Reshaping a nanobody against a DUF3299 protein

A tyrosine on one strand of the target, a DUF3299 domain-containing protein from Verrucomicrobiota, is the landmark of this site, lying against several parts of the starting nanobody at once. Nothing here was measured in a lab: the structures and the outcomes are all computed.

Target: MNTHLTFRKIALLLALGFQVAVMNGQAPAPVDLTPKKIVVDGKEMFQLGFDKLSSFTYTLVDAGTGATPEEIEAHLKKDPVPAWVHLYDNQRVMLTGYMMPLQIENGRSKKFVMMRDVNTCCYGAVPNMNDYLVVTMAGEGIEVVQDVPVDLVGVFHIDHRYEGGYVVSLFAMTGEKFLGPRK

Starting nanobody: QVQLQESGGGLVQAGGSLRLSCATSTHTLSSYSMAWFRQAPGKEREFVAVLNGGDGSTDYANSVKNRFTISRDNAKNTVYLQMNSLKPEDTAVYYCAATNSRLRGYPRFIYDNWGQGTQVTVSS

This is the structural model for those sequences.
Amino acid sequence: MNTHLTFRKIALLLALGFQVAVMNGQAPAPVDLTPKKIVVDGKEMFQLGFDKLSSFTYTLVDAGTGATPEEIEAHLKKDPVPAWVHLYDNQRVMLTGYMMPLQIENGRSKKFVMMRDVNTCCYGAVPNMNDYLVVTMAGEGIEVVQDVPVDLVGVFHIDHRYEGGYVVSLFAMTGEKFLGPRK
Amino acid sequence: QVQLQESGGGLVQAGGSLRLSCATSTHTLSSYSMAWFRQAPGKEREFVAVLNGGDGSTDYANSVKNRFTISRDNAKNTVYLQMNSLKPEDTAVYYCAATNSRLRGYPRFIYDNWGQGTQVTVSS
């Protein structure tokens, strides 16, 4: 029974698996882009993370890739940020990520980067524009927490900007409340 | 923290050349992204040139491309900006900046170490 049934199951699976493998059998599972909501301090807001924000390929078009000013303008007009991201634009979110301070004063940071992961700096390639965002705290700076994911509440912005012909920003956030490290 | 000190600014006629120097306090200069920014009166500080940490690649603002060259001398812990074919529009205070961030080196917000600046004035 096991050998005969296993053999016939393998042969059938190879036939069906050929169709699946040709389509996308070796690809990672697609990211679930369904908006998720959570409650923080009695207020409903979106939950947003780099599982979604990093799920698309951002096409870099700037002076570093040899683009002319006209090509940059055309790129911006087409809007390289996917439509689903626009749901979160100017919306309050809880964002999870790794904190990289841009300035520290008395152990606190008012301006920092939230990143997809902590391990890209020293051994990997430069992060893609959609693998991080810049946070400016609306109020007081927060304690610097490194090497563990943290949760931050604030207003998410699509902030696609160029300086000197180079892309300098894709996403930003106005930070409102630091929830600390994830347990 | 890296200490930075610019020098080499001055008055020059249009079409002239000038070389700025940025002395640094670090012996690991090659691991930093080093950049020049400039600020004209009443304007925001703007990107000029970067020498990217890691791979040592260079990038320039469109307004200065093919006229300015950023370089470094690791033995002297010094970064340079060679400015050729100067125009009155290049008149500004020039700032050296450094970051050990692995983000792309163009945005001024990634730089946490700045010099005091050196004035460049280009007369017509």

Residues are numbered sequentially along each chain, not by an antibody scheme. The landmark is target Y166. Every swap is made in the binder and compared with the parent, the best design so far.

Round 1. Binder S101, in CDR3, only grazes target M100. What is your call on S101R: keep, cut or indifferent?

Result: Keep; predicted binding improves greatly, and this becomes the parent. Arginine lies against target M100 and L102 and hydrogen-bonds to the backbone of target P101 and L102. Its length probably lets it both cover nonpolar surface and reach carbonyls. Nearby, binder R102 gains a hydrogen bond to target N119, and binder R104 to the backbone of target V167.

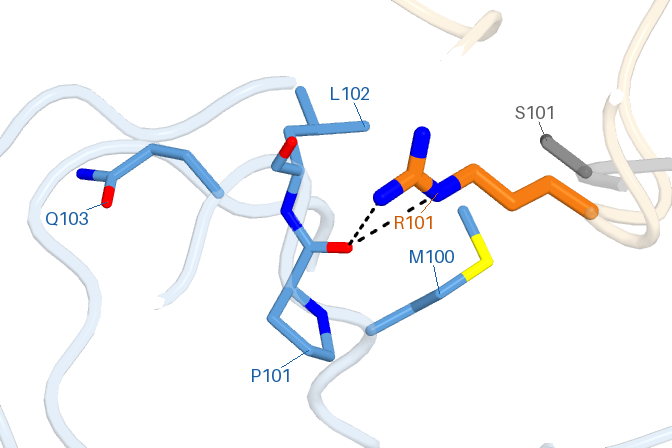
S101R beside target M100, P101, L102 and Q103, with the old side chain gray, the new one orange and target residues blue. Throughout, dashed lines are the polar contacts of just the one model drawn; a bond that most other predictions lack is treated as absent in the text.

Round 2. In CDR3, binder Y106 rests on target Y166, and binder F109 on target L102 and V134. Should Y106E+F109H go forward?

Result: No; the pair is predicted to undermine binding severely. The variant cannot be placed reliably on the target. Both swaps make hydrophobic contacts more polar, but this round cannot separate their effects.

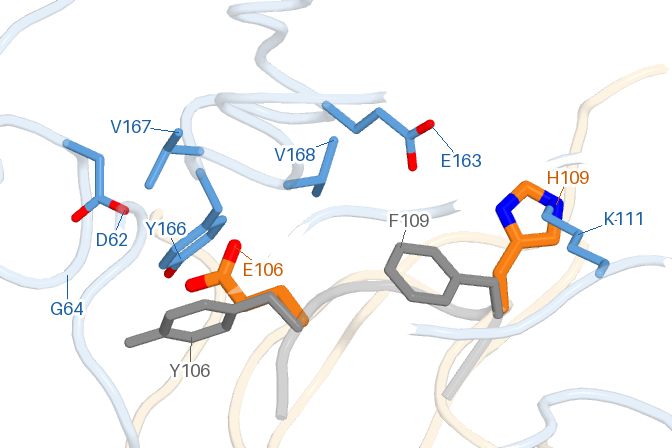
Y106E+F109H laid onto the parent's pose, near target D62, K111, E163 and Y166.

Round 3. Binder F109 covers target L102 and V134. Is F109N tolerated without loss of predicted affinity?

Result: No, the predicted loss is large, and no dependable binding mode emerges. A small polar amide is probably a poor cover for these greasy side chains.

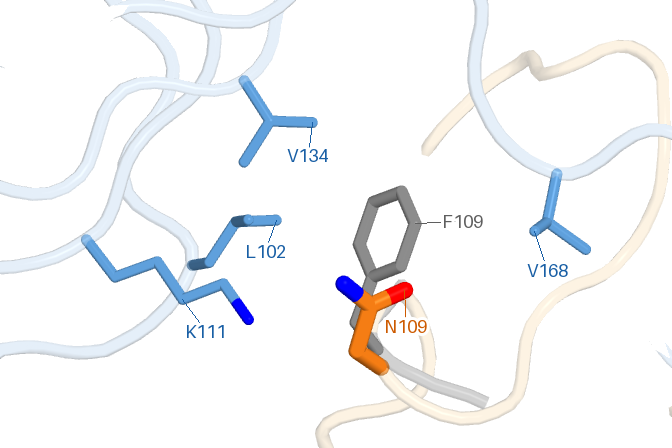
F109N laid onto the parent's pose, near target L102, K111, V134 and V168.

Round 4. Binder R101 touches target M100 and L102 and bonds to the neighboring backbone. Is the R101N version predicted to bind better than the parent?

Result: No, it is modelled as a poorer binder. Asparagine keeps only the contact with target M100. Although it can donate hydrogen bonds, it seems too short to reach the backbone.

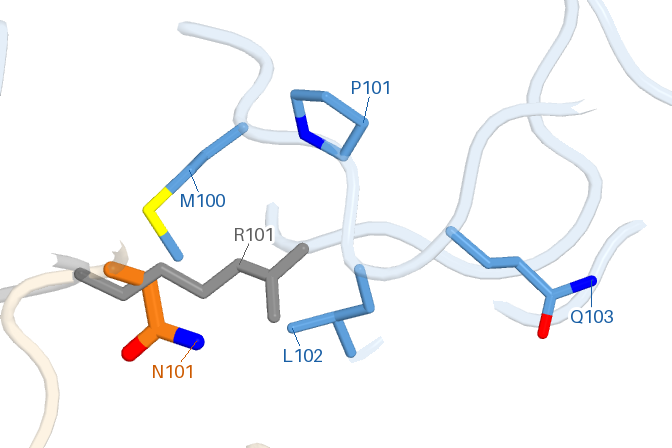
R101N beside target M100, P101, L102 and Q103.

Round 5. Binder L103, in CDR3, sits among target M100, P127 and Y132. If we introduce L103F, should we expect an improvement?

Result: No, expect no meaningful change; the parent stays. The ring adds contact with target C121, but the binder shifts. It picks up contacts at target G164 and Y166 while binder R102 and R104 lose the hydrogen bonds gained in round 1. Gains and losses may cancel.

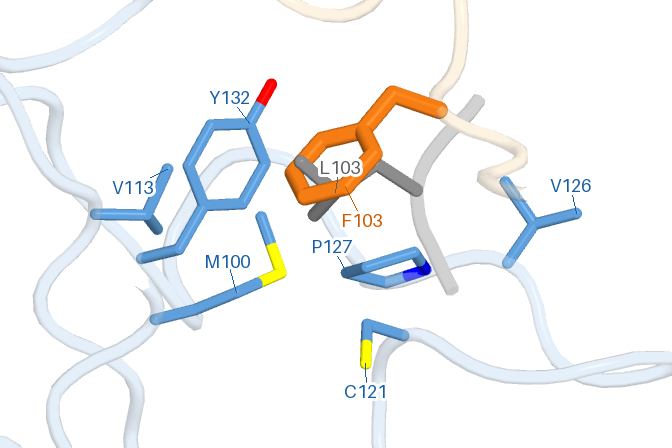
L103F among target M100, V113, C121, P127 and Y132.

Round 6. Binder G53, in CDR2, brushes target G124, while binder R101 holds the stretch from target M100 to L102. Keep, cut or indifferent on G53L+R101G?

Result: Cut; predicted binding worsens. Leucine finds no lasting contact, and glycine scarcely reaches target M100. Losing arginine could explain the decline, as in round 4, though G53L is not tested alone.

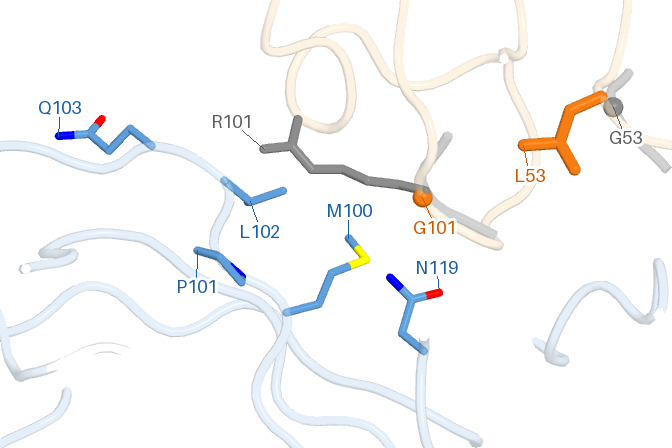
G53L+R101G, with target M100, P101, L102 and N119.

Round 7. Binder Y106 leans on target Y166. Should Y106E, by itself, go forward?

Result: No; it is predicted to damage binding badly, leaving no trustworthy pose. This swap alone is thus enough to cause a collapse like that of round 2. A carboxylate probably suits neither the target's aromatic ring nor the nearby acids, target D62 and E163.

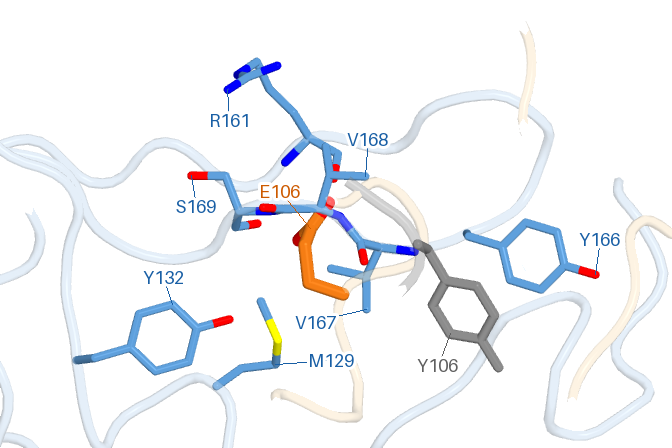
Y106E laid onto the parent's pose, near target Y132, R161, Y166 and V168.

Round 8. Consider the same contact between binder Y106 and target Y166. Is the shorter acid, Y106D, tolerated without loss of predicted affinity?

Result: No, predicted affinity falls sharply, again without a reliable pose. Both acids fare alike, which suggests that charge matters more than length.

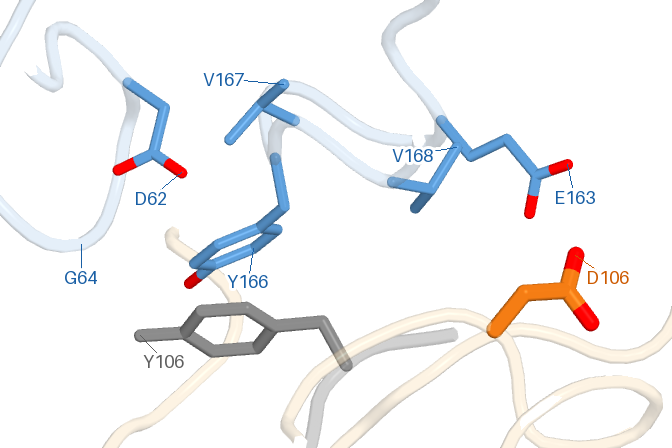
Y106D laid onto the parent's pose, near target D62, E163 and Y166.

Round 9. Binder F109 lies over target L102 and V134. Is the F109L version expected to bind better than the parent?

Result: No, it is predicted to be a much poorer binder, with no convincing placement. Leucine is hydrophobic too, so greasiness alone seems insufficient. Taken with F109N, this points to a need for the ring's size or flat shape.

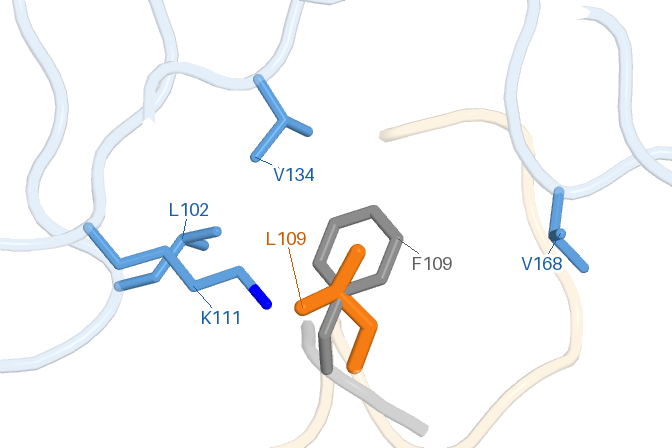
F109L near target L102, K111, V134 and V168.

Round 10. Binder R101 grips target M100 through L102, and binder R102 bonds to target N119 and touches target G124. If we introduce R101L+R102W, should we expect an improvement?

Result: No, expect a decline. Leucine touches target M100 but cannot make arginine's hydrogen bonds. Tryptophan settles against target C121 and C122, and binder L103 loses target M100. The decline fits the other replacements of R101, but tryptophan's share is unknown.

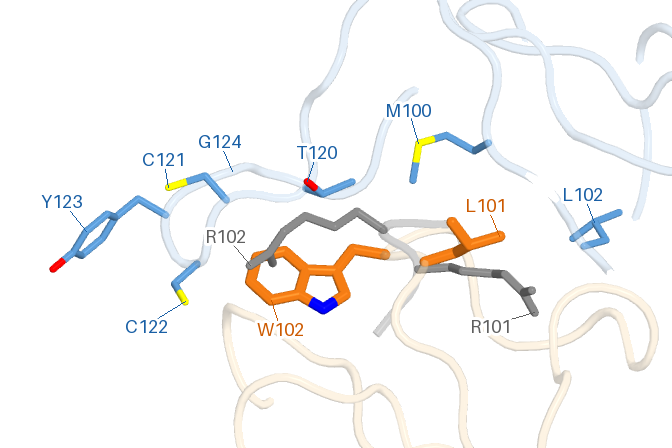
R101L+R102W near target M100, L102, C121, C122 and G124.

Round 11. Binder P107, in CDR3, rests on target V168. What is your call on P107Y: keep, cut or indifferent?

Result: Cut; predicted binding worsens. Tyrosine touches target M129, V167 and V168 and hydrogen-bonds to target Y132 and the V167 backbone. Meanwhile, binder R104 loses its bond to that backbone, and binder R102 its bond to target N119. The bulky ring may displace its neighbors, so added contacts need not help.

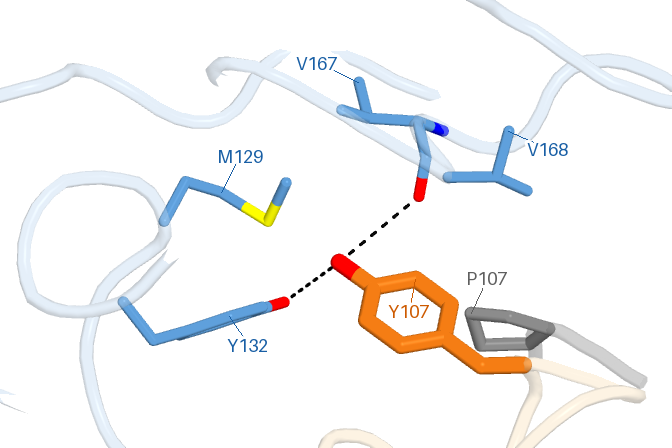
P107Y beside target M129, Y132, V167 and V168.

Round 12. Binder D55, in CDR2, has no stable contact with the target. Should D55E go forward?

Result: It is optional; predicted binding is about the same, and the parent stays. Glutamate finds no partner either. Binder R102 loses its bond to target N119 here too, which suggests that bond matters little.

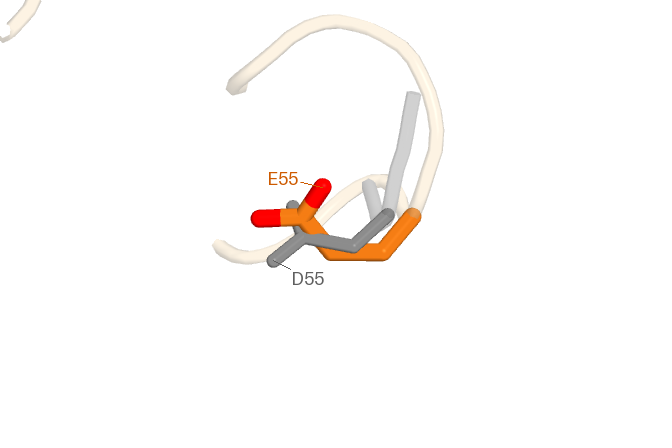
D55E with the old binder laid onto the new pose and no target residue close enough to draw.

Round 13. Binder G54, in CDR2, skims target Y123, and binder Y106 lies on target Y166. Is G54S+Y106V tolerated without loss of predicted affinity?

Result: Yes, predicted affinity even improves, and both swaps enter the parent. Serine only grazes target V126, while valine keeps the contact with target Y166. Binder D59 now touches and hydrogen-bonds to that tyrosine, and binder N62 regains a backbone bond with target G164 that the starting design had. A compact, uncharged residue at 106 may let this edge settle closer, but neither swap can be credited alone.

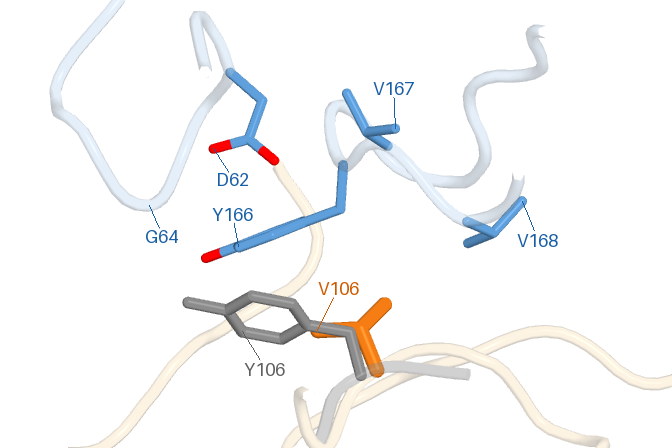
Y106V beside target D62, G64, Y166, V167 and V168.

Round 14. Binder L103 still touches target M100, P127 and Y132. On this parent, is the L103F version predicted to bind better?

Result: Yes, it is modelled as the better binder and becomes the parent. The ring keeps those contacts and adds target M115. Binder F109 gains target V113 and Y132, though binder R101 lets go of target L102. The two rings probably fill this hydrophobic patch together. The same swap was neutral in round 5, so its value appears to depend on the surrounding residues.

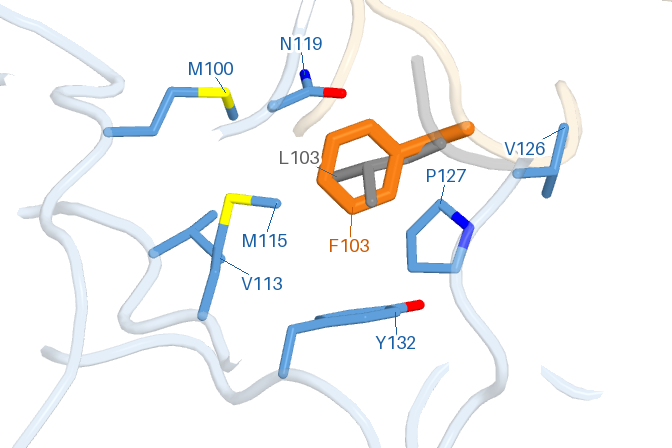
L103F among target M100, V113, M115, P127 and Y132.

Round 15. Binder P107 still lies against target V168. If we introduce P107Q, should we expect an improvement?

Result: Yes, an improvement is expected, and the swap is kept. Glutamine stays on target V168 and hydrogen-bonds to its backbone and to target Y132. Binder R104 bonds to the backbone of target V167, although binder F103 loses target M115. Tyrosine also reached target Y132, on an earlier parent, so glutamine's advantage may be a slim, flexible shape that leaves room for R104.

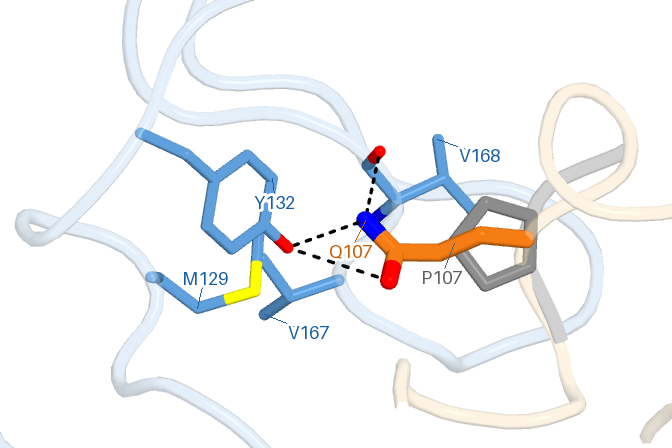
P107Q beside target M129, Y132, V167 and V168.

The best design carries G54S+S101R+L103F+Y106V+P107Q. It is predicted to bind far better than the start, with a confidently modelled interface.

Final nanobody: QVQLQESGGGLVQAGGSLRLSCATSTHTLSSYSMAWFRQAPGKEREFVAVLNGSDGSTDYANSVKNRFTISRDNAKNTVYLQMNSLKPEDTAVYYCAATNRRFRGVQRFIYDNWGQGTQVTVSS

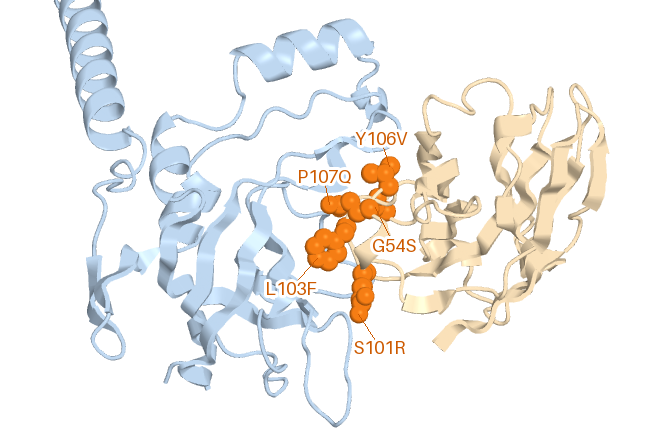
The final complex, with the target pale blue, the binder pale orange and side chains that differ from the start as orange spheres.

What does this target want from a binder? The predictions favor aromatic rings on the hydrophobic patch around target M100, L102, V113, Y132 and V134: phenylalanine at binder 109 and, alongside G54S+Y106V, at 103. They favor arginine at binder 101, long enough to lie on target M100 and bond to the backbone of target P101, and a slender hydrogen-bonding glutamine at binder 107.

Target Y166 is best served in these models by an uncharged, hydrophobic neighbor at binder 106, supported by binder F47, D59 and Y60. Binder R104 forms a salt bridge with target D62, and binder N100 and R102 hold the loop at target C122, though none of these is swapped alone. The predictions argue against acids at binder 106, smaller side chains at 101 or 109, and a bulky ring at 107.